The target was a DUF1858 domain-containing protein from Bacilli, and the sequence used may represent a single domain of it. The binding site spanned two helical stretches, the adjoining loops and strand, and residues near the amino terminus.

Target sequence: MDNVIDFTVPVFKVLEKFPEIKPLLVKAGFKPLTDPKMLNSVGRLVSLNQGAKKINVKPNDLAKQLEWNGYEVKGVTEA

Starting antibody Fv: VH: QVQLVQSGAEVKKPGASVKVSCKAFGYTFTNYNIHWVRQAPGQGLEWVGWIRPKSGKTNYAQKFQGRVTMTRDTSISTAYMELSRLRSDDTAVYYCARATPRLMIIEIWGQGTMVTVSS VL: DIQMTQSPSSVSASVGDRVTIACRASESIGTFLNWYQQRPGKAPQLLIYAASNLQSGVPSRFSGSGSGTDFTLTINSLQPEDFATYYCQQVFQPPYTFGGGTKLEIK

The predicted pose of the binder on its target:
């Protein structure tokens, strides 16, 4: 059963594996993901940890949202 | 073959507690989440909470926070919901349901347990 | 909490009719919406998950559409067994609220 979201890999790779979580990320503050050009460029370079910090979202708060929706998470940086 | 079987109907007085069981058959119990949903007579469906049997982590609707406890015993593939300080508006059928860990596919439902709270 | 508004609350229809049931979320839920059928005295049964995916074993006359805040369940060519109550549920964030239900009755 593959439901583990790795916060250390590029956002593009996460969404390739779990495309259904894109709305959750957008609601949490990842608005650039609504633009396919941004996803294919910046999303290939930054992880969920890095992206969350850039938009002033605590990685742990994002992780809790995903866990509420039944996912497991790994690699979450504190603070 | 995959199914959830719930404990039988309960009649309780106000102020008591009830503990409903939900036994899983035909699948690996720890691979799926268990949701609890209730339905008062003639009314709609109301989400109570869920438990992840693998970890024991829970999430409760705020309305039930402090009165509901969801637990599980993985050795017998059984989930439990206990509701305390019962009142008459807790009278409902209580369902357990299995959810996939992604996409929230909630296909398998228990048969329901009627809990009646009356003096 | 995300409120789910379901309309109509009831509908009368005949066998063979096409029926559309609407569900509106108070805020965007992406495609995290399930539809259920509940026959009297029975547990709910999943029809549609992720707004538009037909659950295995559900007849093809059922279809779901929508994303964001506005969703529909469509039943093409009603059958006698389709007279039941239908619920939507958002599965985007807790509490995972249900719509108020739509009772589909024979005309």
């Amino acid at each position: 059963m593959d439901n583990v979201i790795d916060f250390t890999v590029p956002v593009f790779k996460v969404l390739e594996k779990f495309p259904e979580i894109k709305p959750l990320l957008v609601k949490a503050g990842f608005k650039p993901l609504t633009d396919p050009k941004m996803l294919n460029s910046v999303g290939r370079l930054v992880s969920l940890n890095q992206g969350a910090k850039k938009i002033n979202v605590k990685p742990n708060d994002l992780a809790k949202q995903l866990e509420w929706n039944g996912y497991e998470v790994k690699g979450v940086t504190e603070a | 073959q995959v199914q959830l079987v719930q404990s039988g109907a309960e009649v309780k007085k106000p102020g008591a507690s009830v503990k409903v069981s939900c036994k899983a058959f035909g699948y690996t119990f720890t691979n799926y989440n268990i949701h609890w949903v209730r339905q008062a007579p003639g009314q709609g469906l109301e989400w109570v909470g869920w438990i992840r049997p693998k970890s024991g982590k829970t999430n409760y609707a705020q309305k039930f926070q402090g009165r509901v406890t969801m637990t599980r015993d993985t050795s017998i593939s059984t989930a439990y919901m206990e509701l305390s300080r019962l009142r008459s508006d807790d009278t409902a059928v209580y369902y357990c349901a299995r959810a996939t860990p992604r996409l929230m596919i909630i296909e398998i439902w228990g048969q329901g347990t009627m809990v009646t709270v009356s003096s | 909490d995300i409120q789910m508004t379901q309309s109509p609350s009831s509908v009368s229809a005949s066998v063979g009719d096409r029926v559309t049931i609407a569900c509106r979320a108070s805020e965007s839920i992406g495609t995290f919406l399930n539809w259920y059928q509940q026959r009297p005295g029975k547990a709910p049964q999943l029809l549609i998950y992720a707004a538009s995916n037909l659950q295995s074993g559900v007849p093809s006359r059922f279809s779901g559409s929508g994303s964001g805040t506005d969703f529909t369940l469509t039943i093409n060519s009603l059958q006698p067994e389709d007279f039941a109550t239908y619920y939507c549920q958002q599965v985007f964030q807790p509490p995972y609220t249900f719509g108020g239900g739509t009772k589909l009755e024979i005309k």

All structures and changes in binding were computed predictions, and none was measured. Residues are numbered sequentially along each chain rather than by an antibody scheme.

In the starting model, heavy-chain CDR-H3 contacted target Met1, Asn3, Phe18, Glu20 and Tyr71, while CDR-H2 lay along the target segment from Glu67 to Glu72. The light chain covered the target helix bearing Glu20, Pro23, Leu24 and Lys27 and also reached Trp68 and Asn69.

In trial 1, with heavy-chain arginine 102 changed to asparagine, predicted binding weakened. This CDR-H3 arginine had rested against target Phe18 and Tyr71 and formed a salt bridge with Glu20, whereas the variant could not be placed reliably on the target. A short, neutral amide probably supplied neither the reach nor the charge for these contacts. Arg102 was retained.

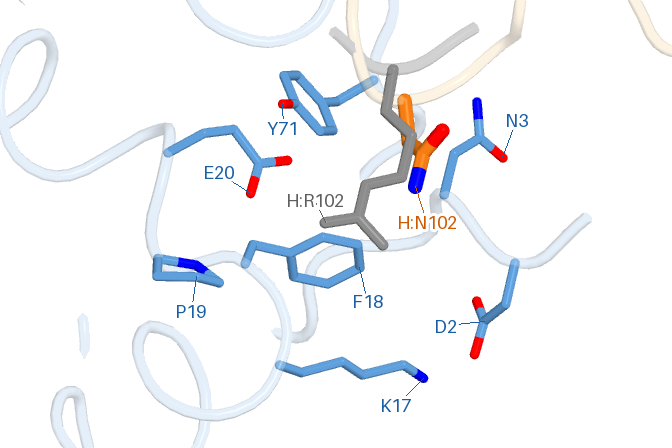
Heavy-chain arginine 102 (gray) to asparagine (orange), with target residues including Phe18, Glu20 and Tyr71 in blue. In every panel, a dashed line is a polar contact in that particular model; the text follows the consensus of the predictions, so the two can differ.

In trial 2, predicted engagement of the target by the heavy-chain proline 101 to isoleucine variant remained about the same. This CDR-H3 position kept its contact with target Asn3 and exchanged Met1 for Gly70. Light-chain Phe32 gained target Pro23, while heavy-chain Asn31 lost target Met1 and heavy-chain Lys54 lost its salt bridge to target Glu72. Gains and losses may have balanced, and the mutation was not kept.

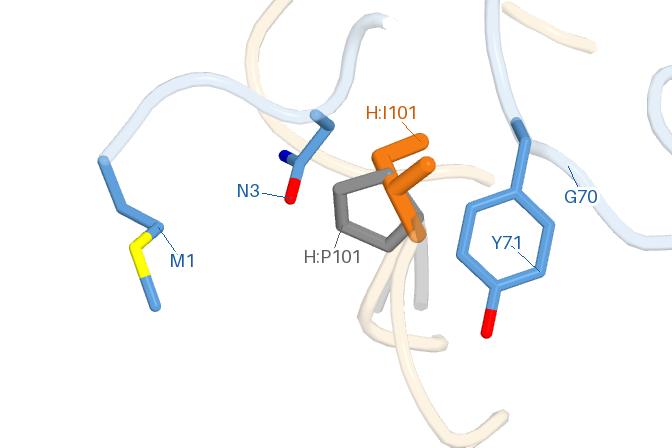
Heavy-chain proline 101 to isoleucine, with target Met1, Asn3, Gly70 and Tyr71.

For the light-chain tyrosine 96 to isoleucine variant of trial 3, the interface was predicted to bind better. The CDR-L3 tyrosine had hydrogen-bonded to the backbone of target Trp68, and isoleucine packed against that residue instead. Heavy-chain Asn59 and Met104 also came to rest on the tryptophan, although heavy-chain Arg52 lost its hydrogen bond to the target Gly70 backbone. Closer enclosure of the large aromatic side chain plausibly outweighed the lost bonds. This became the best design so far.

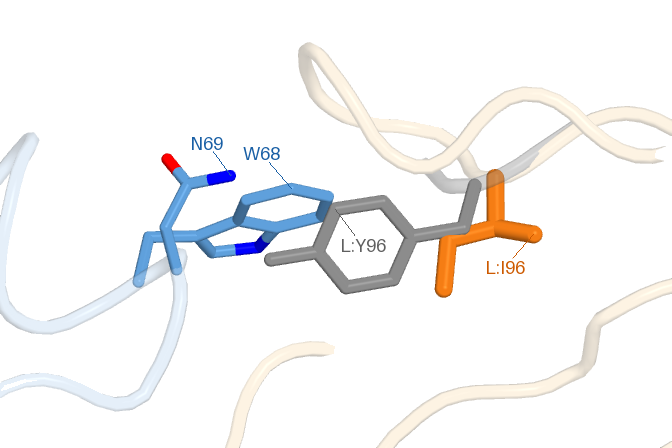
Light-chain tyrosine 96 to isoleucine, with target Trp68 and Asn69.

In trial 4, the model suggested that light-chain proline 94 to phenylalanine left affinity about where it was. Either residue at this CDR-L3 position lay against target Trp68. Heavy-chain Arg52 gained hydrogen bonds to the backbone of target Gly70 and Tyr71, but heavy-chain Met104 and light-chain Ile96 lost touch with the tryptophan. The larger ring seemed to replace its neighbors' packing rather than add to it, and Pro94 stayed.

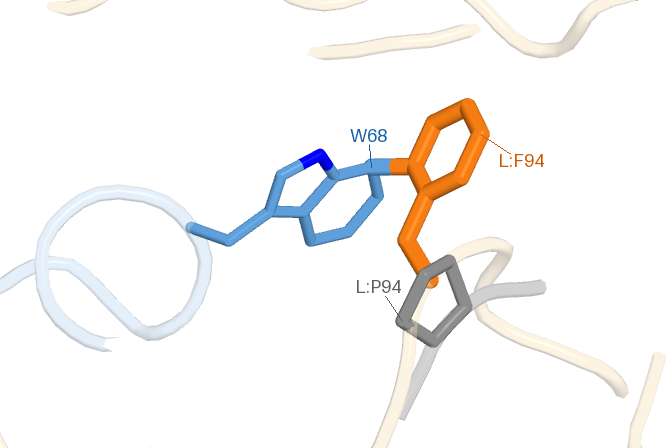
Light-chain proline 94 to phenylalanine, with target Trp68.

According to the model, light-chain phenylalanine 92 to valine, in trial 5, likely diminished binding. The CDR-L3 ring had spanned target Pro23, Leu24 and Lys27, of which valine reached only Lys27, while the backbone hydrogen bond to target Asn69 survived. Light-chain Phe32 picked up target Pro23 and heavy-chain Arg52 bonded to the target Tyr71 backbone, apparently without making up for the reduced coverage of the helix. The mutation was dropped.

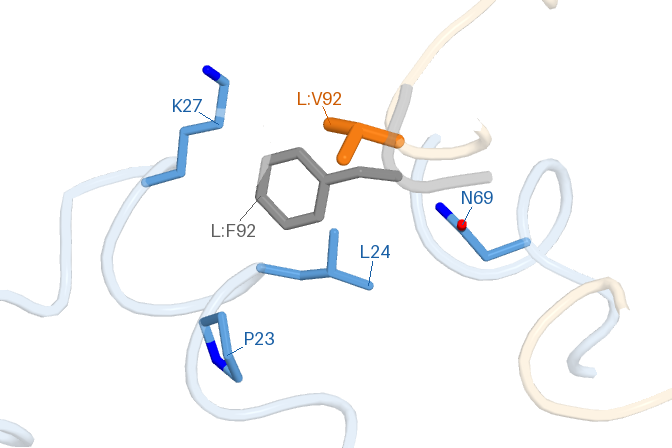
Light-chain phenylalanine 92 to valine, with target Pro23, Leu24, Lys27 and Asn69.

In trial 6, the sequence containing light-chain phenylalanine 92 to tyrosine was predicted to bind more loosely. Tyrosine still touched target Leu24 and Lys27 but lost Pro23 and the backbone hydrogen bond to Asn69, and light-chain Phe32 again took up target Pro23. The added hydroxyl may have shifted the ring on this largely nonpolar patch, suggesting that aromatic character alone was insufficient. Light-chain Phe92 was retained.

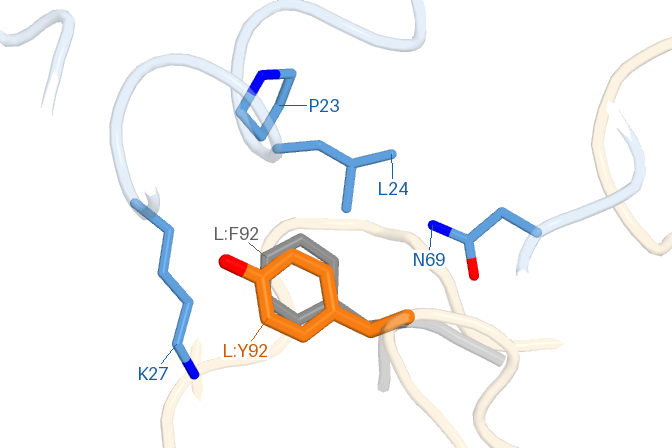
Light-chain phenylalanine 92 to tyrosine, with target Pro23, Leu24, Lys27 and Asn69.

In trial 7, with heavy-chain leucine 103 changed to threonine, computed binding weakened. Both residues contacted target Glu20 from CDR-H3. The heavy-chain Arg102 backbone gained a hydrogen bond to target Tyr71 and light-chain Phe32 gained target Pro23, but heavy-chain Tyr32 and Pro101 lost target Met1. The smaller, more polar, beta-branched side chain may have altered how the loop sat, though the contacts gave no clear cause. Leucine stayed.

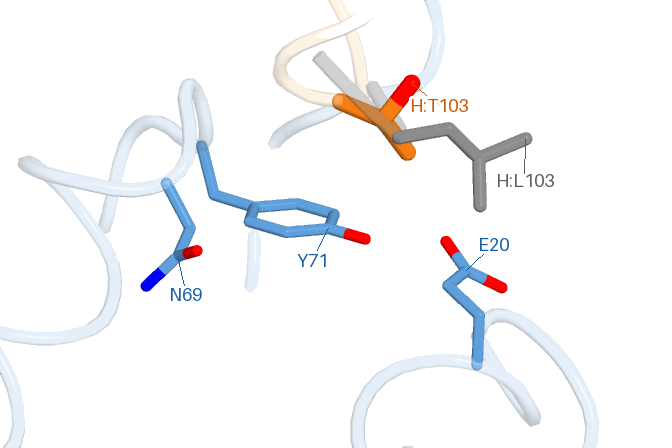
Heavy-chain leucine 103 to threonine, with target Glu20, Asn69 and Tyr71.

Trial 8 repeated heavy-chain proline 101 to isoleucine, now alongside light-chain Ile96, and predicted engagement of the target waned. As before, the position traded target Met1 for Gly70 while keeping Asn3, and the salt bridge from heavy-chain Lys54 to target Glu72 was lost. This time nothing was gained elsewhere, which may account for the different outcome. Proline was retained.

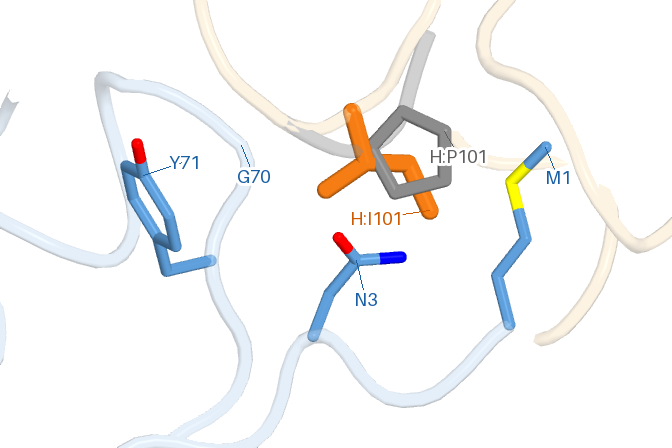
Heavy-chain proline 101 to isoleucine, with target Met1, Asn3, Gly70 and Tyr71.

For the heavy-chain arginine 102 to glycine variant of trial 9, the modelled interface bound worse. In the best design so far, the arginine lay against target Phe18, Glu20 and Tyr71, paired with the Glu20 charge and hydrogen-bonded to the Lys17 backbone. Without that side chain, no dependable binding arrangement emerged. As with asparagine, the result pointed to a need for length and positive charge, and arginine was kept.

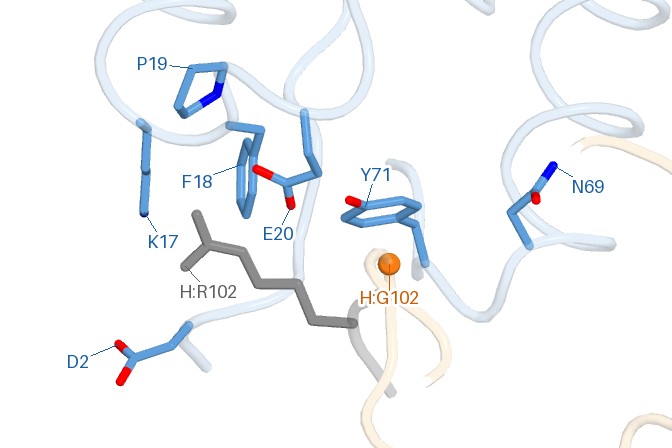
Heavy-chain arginine 102 to glycine, with target residues including Lys17, Phe18, Glu20 and Tyr71.

In trial 10, the model suggested that heavy-chain tyrosine 32 to phenylalanine left affinity essentially unchanged. The CDR-H1 tyrosine had touched target Met1, whereas phenylalanine made no persistent contact. This interaction with the very end of the target chain probably contributed little. The mutation was not carried forward.

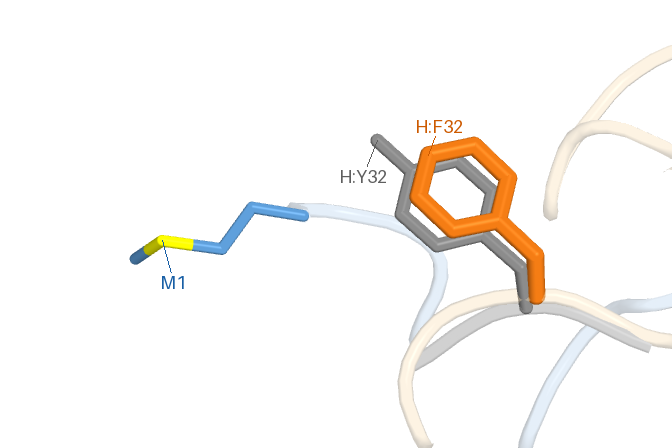
Heavy-chain tyrosine 32 to phenylalanine, with target Met1.

Trial 11 combined heavy-chain proline 101 to tyrosine with light-chain phenylalanine 32 to serine, and by the model's account the pair likely diminished binding. The proline had contacted target Met1 and Asn3, and the CDR-L1 phenylalanine had covered target Glu20 and Leu24. The variant's position on the target was uncertain. Added bulk in CDR-H3, loss of the ring against the helix, or both could have been responsible, and neither mutation was kept.

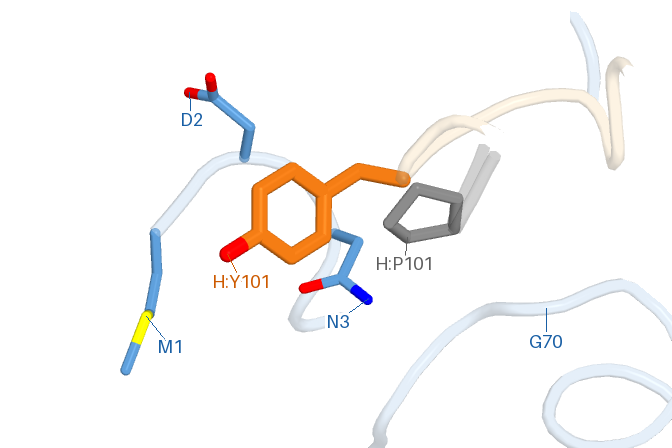
Heavy-chain proline 101 to tyrosine, with target Met1, Asp2, Asn3 and Gly70.

In trial 12, the sequence containing heavy-chain methionine 104 to asparagine was predicted to bind far more tightly. The CDR-H3 methionine had simply packed against target Trp68 and Asn69. Asparagine hydrogen-bonded to the target Trp68 backbone, formed a backbone-to-backbone bond with Asn69 and nestled against Asn69 and Gly70. Heavy-chain Arg52 also gained bonds to the backbone of target Gly70 and Tyr71, and the heavy-chain Pro101 backbone bonded to target Asn3. A compact amide appeared to suit the exposed main chain here and may have let neighboring residues settle closer. This became the best design so far.

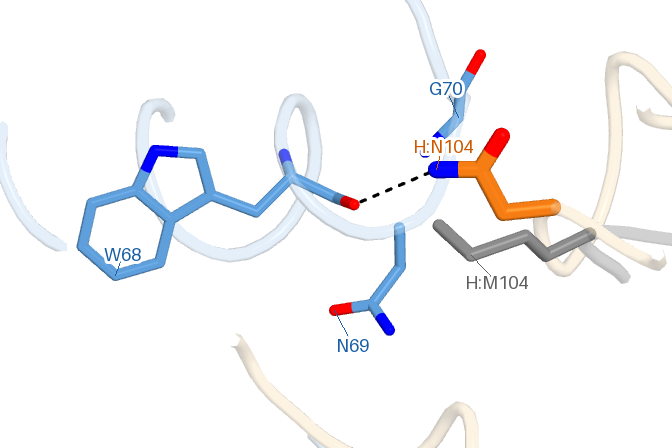
Heavy-chain methionine 104 to asparagine, with target Trp68, Asn69 and Gly70.

In trial 13, with heavy-chain asparagine 104 changed to arginine, predicted binding weakened sharply. The close fit to target Trp68, Asn69 and Gly70 gave way to a complex that could not be modelled with confidence. Although arginine also donates hydrogen bonds, it was probably too long for this space and brought a charge that would be costly to bury. Asparagine was retained.

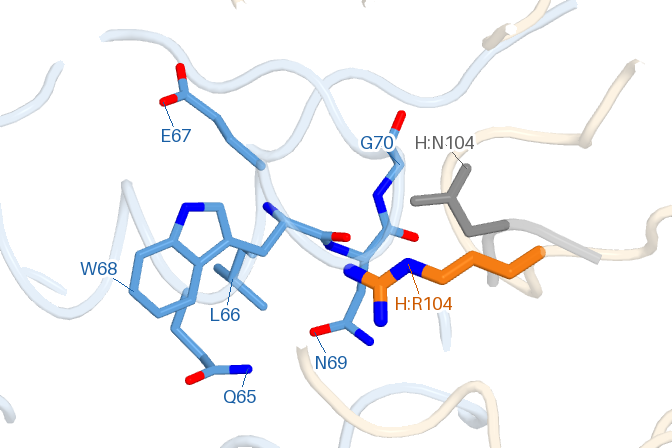
Heavy-chain asparagine 104 to arginine, overlaid on the earlier design's pose, with target Gln65 through Gly70.

In trial 14, predicted engagement intensified for the variant combining light-chain glycine 30 to alanine and light-chain valine 91 to asparagine. In CDR-L1, alanine reached target Pro23, where glycine had made no lasting contact. In CDR-L3, position 91 kept its backbone hydrogen bond to target Asn69. The light-chain Phe92 backbone gained a bond to target Lys27, which lost its salt bridge with light-chain Glu27, and heavy-chain Tyr32 and Pro101 lost target Met1. A closer fit along the helix was a plausible explanation, but neither mutation was tested alone. Both entered the best design so far.

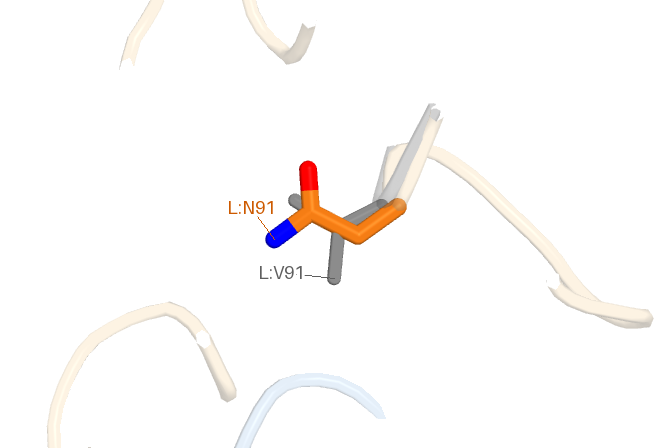
Light-chain valine 91 to asparagine, with no target residue near enough to be drawn.

For the heavy-chain asparagine 33 to glutamine variant of trial 15, the interface was predicted to bind about equally well. Both amides only grazed target Gly70 from CDR-H1, so the extra methylene apparently added nothing useful. The mutation was not kept.

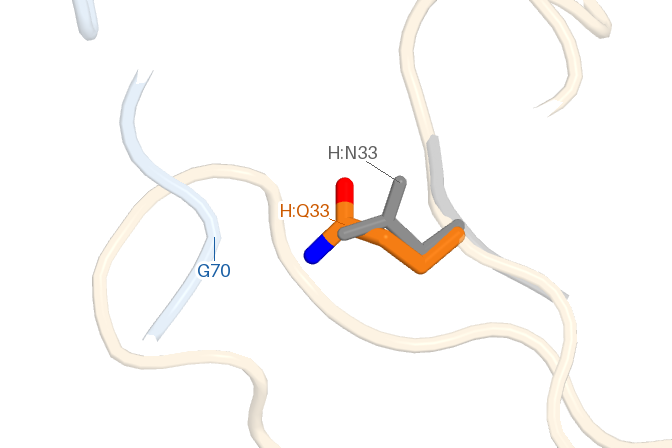
Heavy-chain asparagine 33 to glutamine, with target Gly70.

The best design overall was that of trial 14, which differed from the start by heavy-chain Asn104 and light-chain Ala30, Asn91 and Ile96. It was predicted to bind far better than the starting design, and its interface was modelled with confidence.

Final sequence: VH: QVQLVQSGAEVKKPGASVKVSCKAFGYTFTNYNIHWVRQAPGQGLEWVGWIRPKSGKTNYAQKFQGRVTMTRDTSISTAYMELSRLRSDDTAVYYCARATPRLNIIEIWGQGTMVTVSS VL: DIQMTQSPSSVSASVGDRVTIACRASESIATFLNWYQQRPGKAPQLLIYAASNLQSGVPSRFSGSGSGTDFTLTINSLQPEDFATYYCQQNFQPPITFGGGTKLEIK

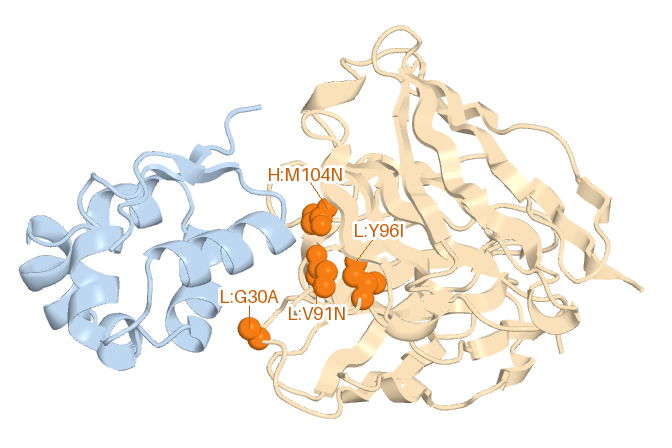
The whole final complex, with the target in pale blue, the binder in pale orange and side chains that differ from the start as orange spheres.

Overall, the predictions favored a binder anchored by heavy-chain CDR-H3, with a long, positive arginine at 102 against target Phe18, Glu20 and Tyr71, and a compact, hydrogen-bonding asparagine at 104 against the target backbone around Trp68. Proline at heavy-chain 101 and leucine at 103 were best left in place, and heavy-chain Arg52 and Lys54 added polar contacts along target Glu67 to Glu72. On the light chain, the predictions favored a nonpolar isoleucine at 96 beside target Trp68, phenylalanine at 92 across target Pro23, Leu24 and Lys27, and Ala30 with Asn91 as a pair. They disfavored short, neutral residues at heavy-chain 102, threonine at 103, long side chains and especially arginine at 104, a smaller or hydroxyl-bearing residue at light-chain 92, and heavy-chain Tyr101 combined with light-chain Ser32.